# Mutating a nanobody against the ribonuclease VapC

Target, ribonuclease VapC from Microbacteriaceae: MIIVDTNVWSESLRPQPDQAVLAWLREQHREAHLAVTTVHELQFGVLNMPEGARKESLERAVSRMLVQLAPRVISYDYAAAIAHAELRHHARETGRAISSEDGQILAIAALNGASIATRNVRDFDGFGVPIVNPWEAS

Starting nanobody (VHH, 118 residues): QVQLQESGGGLVQPGGSLRLSCIASGRLSSDAAIGWFRQVPGKERTFVSGINLGTDFIYYVNSVKGRFTISRDRAKNTVYLQMNSLKPEDTAVYYCAALEGYLEPDYWGQGTQVTVSS

Predicted complex (target, then binder):
Amino acid sequence: MIIVDTNVWSESLRPQPDQAVLAWLREQHREAHLAVTTVHELQFGVLNMPEGARKESLERAVSRMLVQLAPRVISYDYAAAIAHAELRHHARETGRAISSEDGQILAIAALNGASIATRNVRDFDGFGVPIVNPWEAS
Amino acid sequence: QVQLQESGGGLVQPGGSLRLSCIASGRLSSDAAIGWFRQVPGKERTFVSGINLGTDFIYYVNSVKGRFTISRDRAKNTVYLQMNSLKPEDTAVYYCAALEGYLEPDYWGQGTQVTVSS
Repeated sequence: MIIVDTNVWSESLRPQPDQAVLAWLREQHREAHLAVTTVHELQFGVLNMPEGARKESLERAVSRMLVQLAPRVISYDYAAAIAHAELRHHARETGRAISSEDGQILAIAALNGASIATRNVRDFDGFGVPIVNPWEAS
Repeated sequence: QVQLQESGGGLVQPGGSLRLSCIASGRLSSDAAIGWFRQVPGKERTFVSGINLGTDFIYYVNSVKGRFTISRDRAKNTVYLQMNSLKPEDTAVYYCAALEGYLEPDYWGQGTQVTVSS
């Protein structure tokens, strides 16, 4: 199981996406999952766009993606909240900053024995979860 | 091999209703999605609405939300698109598609014409 971060999914939505990232997503299609946090970030990102054709196009693409990926969305539940609090406390004790969104993704990944795919390796590194960068994967 | 067959298109006045059907034959994965797309001549097919067959999760693009409704009949392997309050802007060829892969639809129906004019 691989929890794929928002920036990886967003790459697939760009007008000219990085082909290595797309190939990586195709190769990992059975293992690729997303935290419910990513659903929130994708939807909010569309809503924040200026009105126009670009927003409408992205809304269609995100809507299609969320229908396709619905079985692969992992909720932030009771156990995830407890694990997240522990991760957040650990980050604080080690002088490390972690956003609420990244902490949710980390907690979900940790509870599911998953790795994380992201461009921002440094944001997740050091919390005991395996990290892969699709832009640099072979 | 999966085959998809649309039906139910036609000519209707503004404010009218149509119900499209998409009958699937063959074997789809248990978590596949069925999407409705539409195409105006000279433009690419655009997503309208879809349902995930594994979760029954449904999504509508904003331009049809509140006017279009997806439902399914599991026994008939059929997905329906109820289109109410139709507008001239809804005029297009409507396709259903099977979404088993991640990035692109795997299978397409032949399309059914919907025309909304006074």

The site was a helical surface of VapC, centred on the stretch from Glu59 to Arg72. In the starting model, the nanobody's framework lay against target Glu59, Arg60, Ser63 and Arg64, while CDR2 covered Leu66, Val67, Ala70 and Pro71. CDR1 Asp31 formed a salt bridge with target Arg72. CDR3 ran past target Gln68 and placed its Tyr102 among Trp9, Ser12, Leu25, Met65 and Leu69.

All structures and binding effects here are model predictions, and none should be taken as an experimental finding. Residues are numbered sequentially along each chain, without an antibody numbering scheme. Each design was built on the current lead, the best sequence up to that point, and compared with it.

## Design 1: F57I and Y59F

Together, the CDR2 mutations F57I and Y59F were predicted to boost binding. Binder Phe57 had covered target Leu66, Val67 and Ala70, whereas the smaller Ile57 touched only Ala70. Without its hydroxyl, position 59 lost a hydrogen bond to target Gln43, but Phe59 stayed on Ser63 and Val67 and took over the contact with Leu66. In the framework, Phe47 gained target Val67 and Asn62 stopped packing against Glu59.

A better fit around this nonpolar patch may have outweighed the lost hydrogen bond, though neither mutation could be credited alone. Both were carried forward in the new lead.

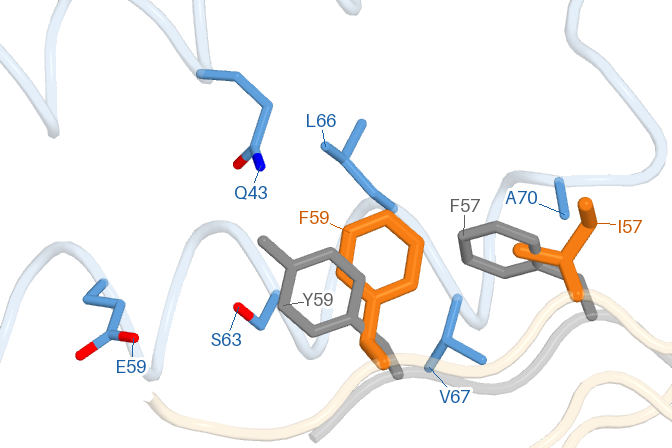
F57I and Y59F near target Gln43, Leu66, Val67 and Ala70, with old side chains in gray, new ones in orange and target residues in blue. Only one of the repeated predictions is pictured each time, with dashes for its possible hydrogen bonds; only those that persist from model to model count as bonds in the text.

## Design 2: D31R and L99F

With D31R in CDR1 and L99F in CDR3, the nanobody was expected to be a much weaker binder. Arg31 kept the contact that Asp31 had with target Pro71 and added a hydrogen bond to its backbone, but brought a positive charge close to Arg72. Phe99 touched target Arg64 as well as Gln68, the partner of Leu99, while binder Ala33 lost Val67.

Charge repulsion and crowding by the larger ring were both plausible causes, and this design could not separate them. Neither mutation was kept.

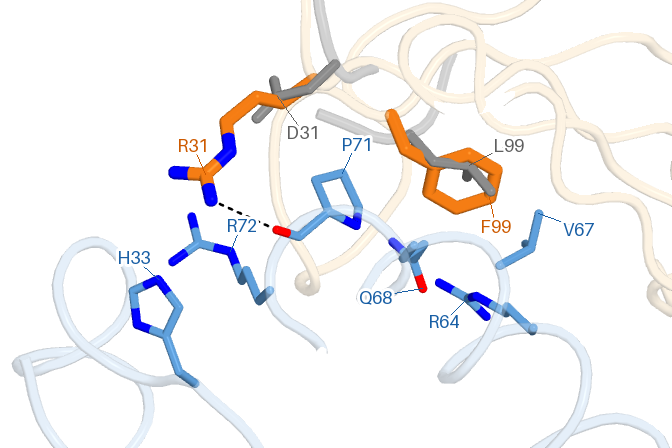
D31R and L99F with target Arg64, Gln68, Pro71 and Arg72.

## Design 3: D31L

D31L was predicted to diminish binding sharply. Binder Asp31 had rested against target Pro71, but the leucine variant could not be placed reliably on VapC, so its contacts were unknown. Leucine is roughly similar in shape to aspartate but uncharged, which suggested that the acidic group mattered beside target Arg72. The lead retained Asp31.

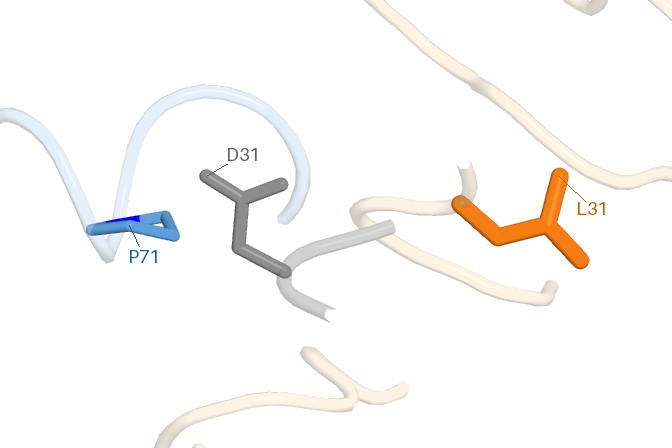
D31L near target Pro71, with the variant laid onto the earlier design's pose.

## Design 4: N52L

The CDR2 variant N52L was predicted to bind far more weakly and was set aside. Binder Asn52 had hydrogen-bonded to the backbone of target Val67 while nestling against Val67, Ala70 and Pro71. With leucine, no dependable binding arrangement emerged. These neighbours have nonpolar side chains, but their backbone is polar, and leucine presumably left it without a partner.

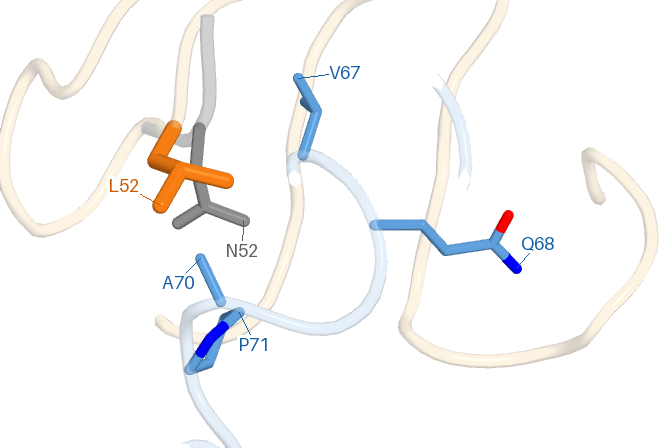
N52L beside target Val67, Ala70 and Pro71.

## Design 5: N52V

N52V was expected to hurt binding badly. Val52 could not make the hydrogen bond of Asn52 and only grazed target Val67, Ala70 and Pro71. Binder Ala33 also lost Val67, Thr46 lost Arg60, and Thr55 lost Ala70.

There were gains elsewhere, as binder Asn62 touched Glu59 and Leu103 reached His29 and formed a backbone hydrogen bond to Gln68. These apparently could not make up for the loosened CDR2, and Asn52 stayed.

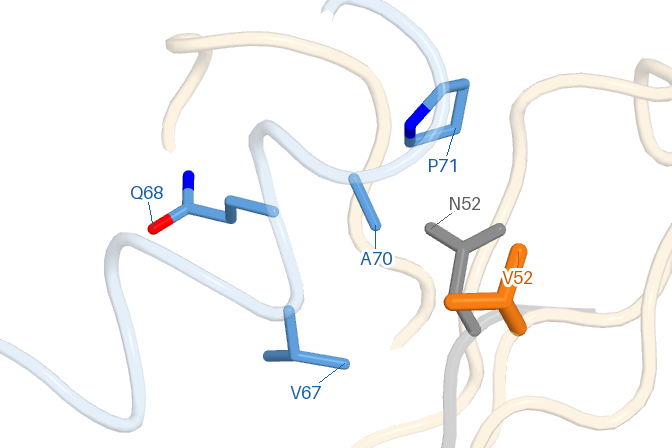
N52V alongside target Val67, Gln68, Ala70 and Pro71.

## Design 6: L99T

Predicted binding was essentially unchanged by L99T. Like Leu99, the smaller and more polar Thr99 sat against target Gln68. Binder Ala33 picked up Gln68, while Phe47 lost Val67 and Leu103 lost Arg26. Contact with the polar glutamine did not seem to need a large hydrophobic side chain, but threonine brought no advantage and was not adopted.

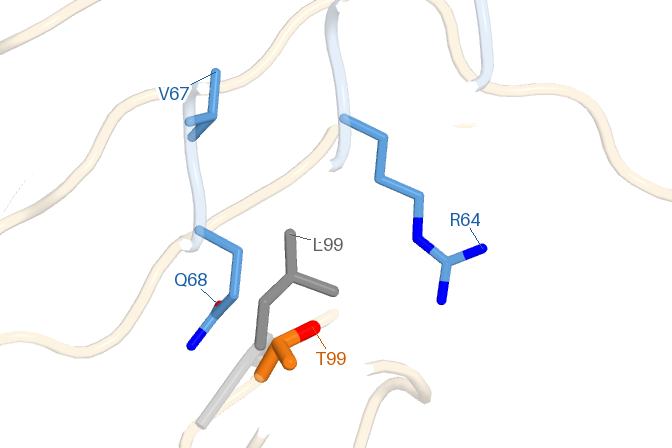
L99T with target Arg64, Val67 and Gln68.

## Design 7: N52I

A far weaker binder was expected from N52I, and the lead stood. The model found no convincing placement for the variant, so nothing could be said about what Ile52 touched. Leucine, valine and isoleucine differ in size or branching, yet all lack the amide with which binder Asn52 bonded to the backbone of target Val67. That shared loss was the simplest explanation for their similar outcomes.

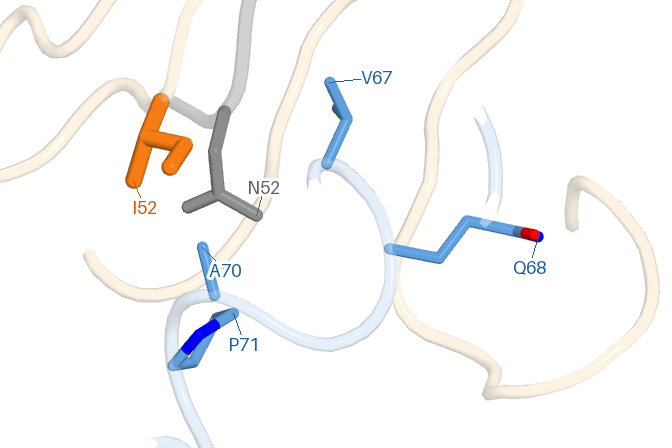
N52I next to target Val67, Ala70 and Pro71.

## Design 8: A33I

In CDR1, A33I was predicted to diminish binding severely. The methyl group of binder Ala33 had lain against target Val67, and with isoleucine the model was unsure how the proteins met. Isoleucine suits valine chemically, so the likelier problem was too little room for a branched side chain. The mutation was dropped.

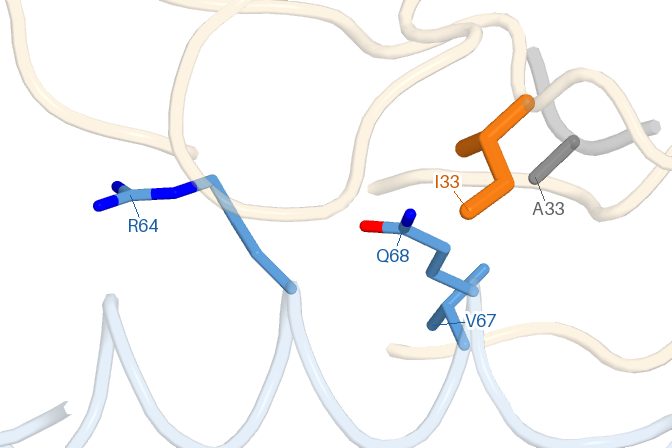
A33I near target Arg64, Val67 and Gln68.

## Design 9: G50Q and I51L

The CDR2 pair G50Q and I51L was expected to hurt binding greatly. Binder Gly50 and Ile51 had made only marginal contact with target Val67, and the variant gave no trustworthy complex to inspect. Glutamine may have added bulk where there was no space, or leucine may have disturbed the base of the loop. Their effects could not be told apart, and neither was retained.

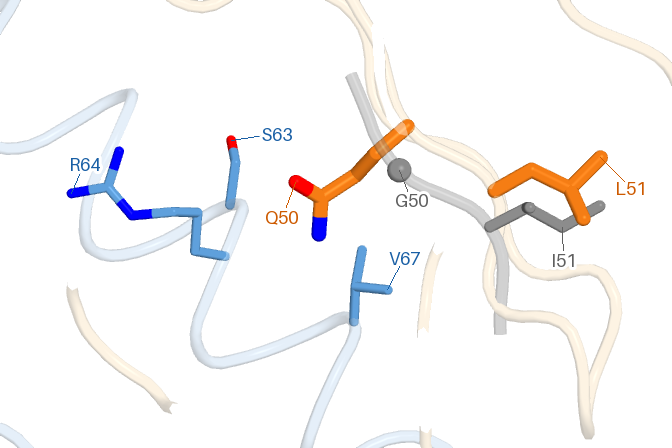
G50Q and I51L with target Ser63, Arg64 and Val67.

## Design 10: G50W

G50W left the nanobody predicted to bind much more weakly. Glycine had just brushed target Val67, while the tryptophan variant had no reliable docked structure. This single mutation showed that position 50 was sensitive in its own right. Having no side chain probably let the binder lie close to the helix, so sparse contact did not imply a pocket to fill. Gly50 remained.

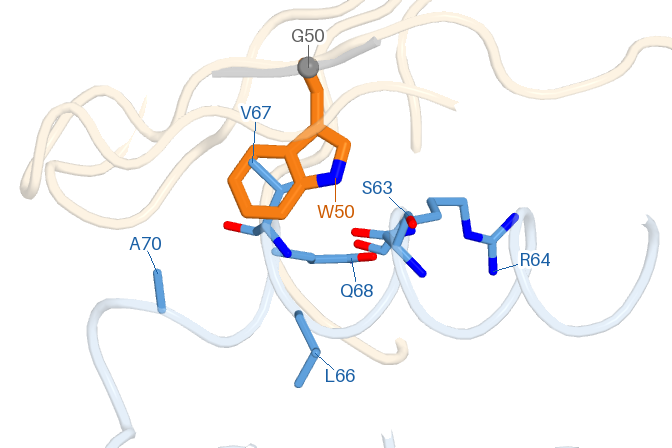
G50W laid onto the earlier design's pose, near target Ser63, Arg64, Leu66 and Val67.

## Design 11: A33P

A33P was predicted to diminish binding by a wide margin and was not kept. Pro33 preserved the alanine's contact with target Val67 and added Gln68, while binder Asp31 lost Pro71. Those modest changes did not explain so large a drop. Proline restricts the backbone and may have distorted CDR1; like isoleucine, it is also bulkier than alanine, consistent with a tight space.

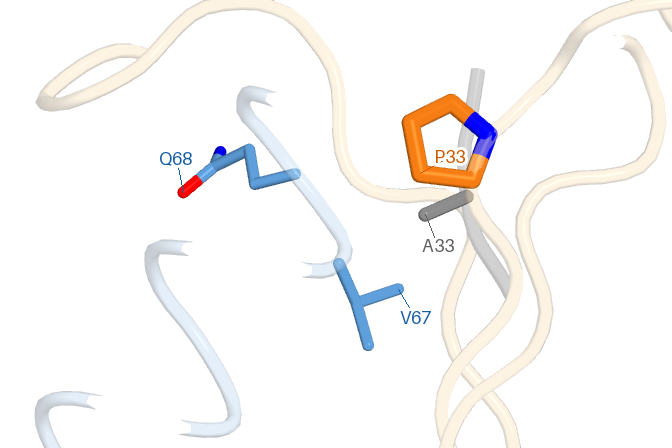
A33P beside target Val67 and Gln68.

## Design 12: L103Q

The CDR3 mutation L103Q was expected neither to help nor to hurt appreciably. Binder Leu103 had leaned on target Arg26 and made a backbone hydrogen bond to Arg64. Gln103 lost both and formed a backbone hydrogen bond to Gln68 instead, while binder Glu104 gained a salt bridge with Arg64. The loop seemed to trade one set of interactions for a comparable one, and the lead did not change.

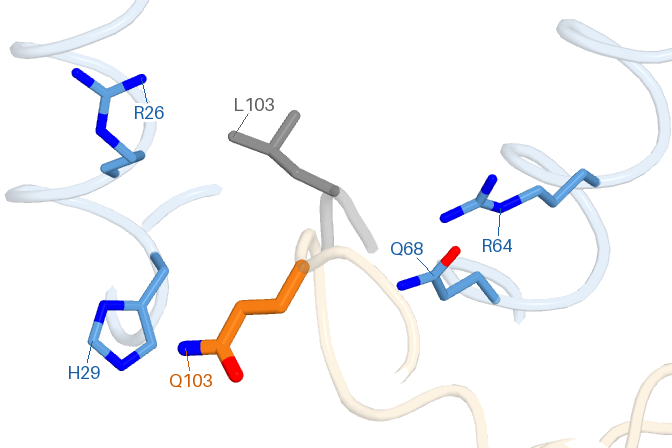
L103Q with target Arg26, His29, Arg64 and Gln68.

## Design 13: L103H

The L103H variant was predicted to bind about as tightly as the current lead, so leucine stayed. As with glutamine, the contact with target Arg26 disappeared, the backbone hydrogen bond moved from Arg64 to Gln68, and binder Glu104 paired with Arg64. Both polar side chains were tolerated, but neither settled against the helix carrying Arg26.

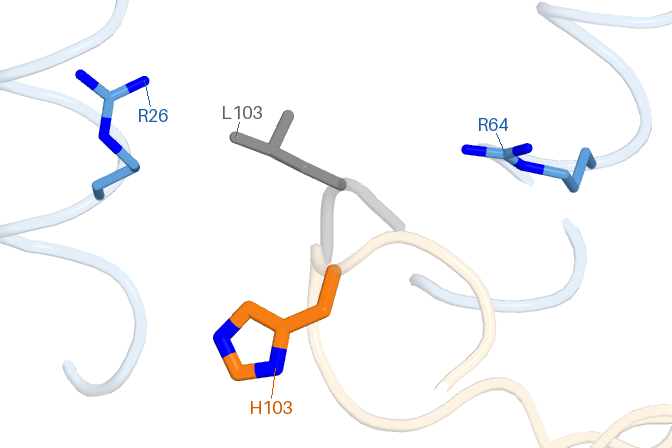
L103H near target Arg26 and Arg64.

## Design 14: G54K

G54K in CDR2 was predicted to boost binding. Binder Gly54 had made no consistent contact with VapC, whereas Lys54 lay against target Pro71. No salt bridge appeared, so the benefit may have come from lysine's methylene groups covering the proline ring. Unlike Gly50, this glycine seemed to have room for a side chain. G54K joined F57I and Y59F in the current lead.

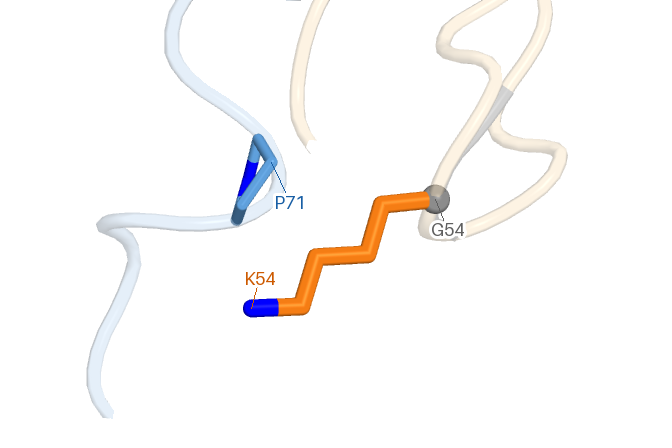
G54K next to target Pro71.

## Design 15: L103F

With L103F, the nanobody was predicted to bind more tightly. Where Leu103 had packed only against target Arg26, Phe103 spread across Leu25, Arg26 and His29, and its backbone hydrogen bond moved from Arg64 to Arg26. Binder Tyr102 gave up Leu25 but regained a hydrogen bond to Ser12. Target Arg64 acquired a contact with Leu99 and a salt bridge with Asp106.

A broad nonpolar ring probably suited this surface, since it could lie against leucine, histidine and the hydrocarbon part of arginine, which the more polar Gln103 and His103 had not done. The mutation was kept.

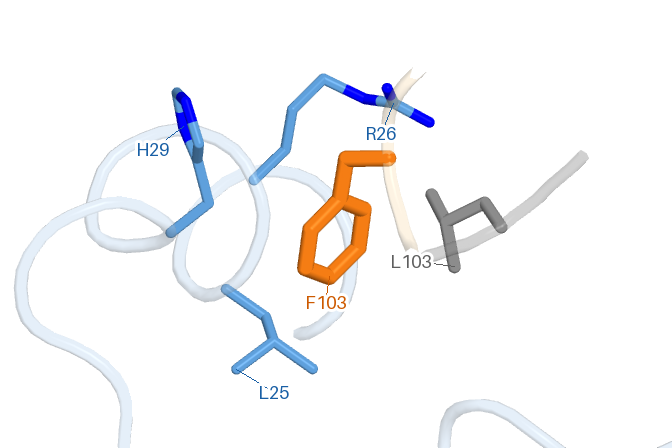
L103F with target Leu25, Arg26 and His29, with the old binder laid onto the new pose.

## The resulting design

The best design overall carried G54K, F57I, Y59F and L103F. It was expected to be a much stronger binder than the starting nanobody, and its interface was modelled with confidence.

Final sequence: QVQLQESGGGLVQPGGSLRLSCIASGRLSSDAAIGWFRQVPGKERTFVSGINLKTDIIFYVNSVKGRFTISRDRAKNTVYLQMNSLKPEDTAVYYCAALEGYFEPDYWGQGTQVTVSS

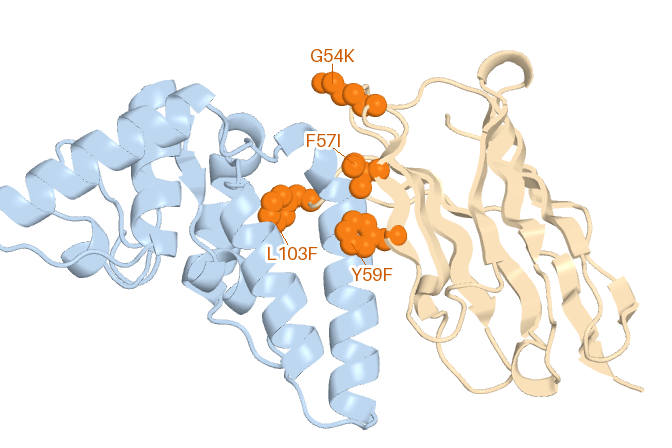
The whole final complex, with the target in pale blue, the binder in pale orange and side chains that differ from the start as orange spheres.

## What VapC wants from a binder

The predictions favored a close fit around target Val67, with small residues at binder Ala33 and Gly50 and an amide at Asn52 to bond with the target backbone. Nonpolar Ile57 and Phe59, tested only as a pair, suited the patch from Leu66 to Ala70, and Lys54 added cover over Pro71.

In CDR3, they favored phenylalanine at 103 against target Leu25, Arg26 and His29, while position 99 accepted leucine or threonine. Binder Tyr102 and framework Phe37 and Phe47 also carried the interface, though they were never varied. Acidic residues complemented the target's arginines, with Asp31 paired to Arg72 and Asp106 to Arg64 in the final model.

The predictions argued against bulk at binder positions 33 and 50, proline at 33, aliphatic replacements for Asn52, and removing the negative charge at 31.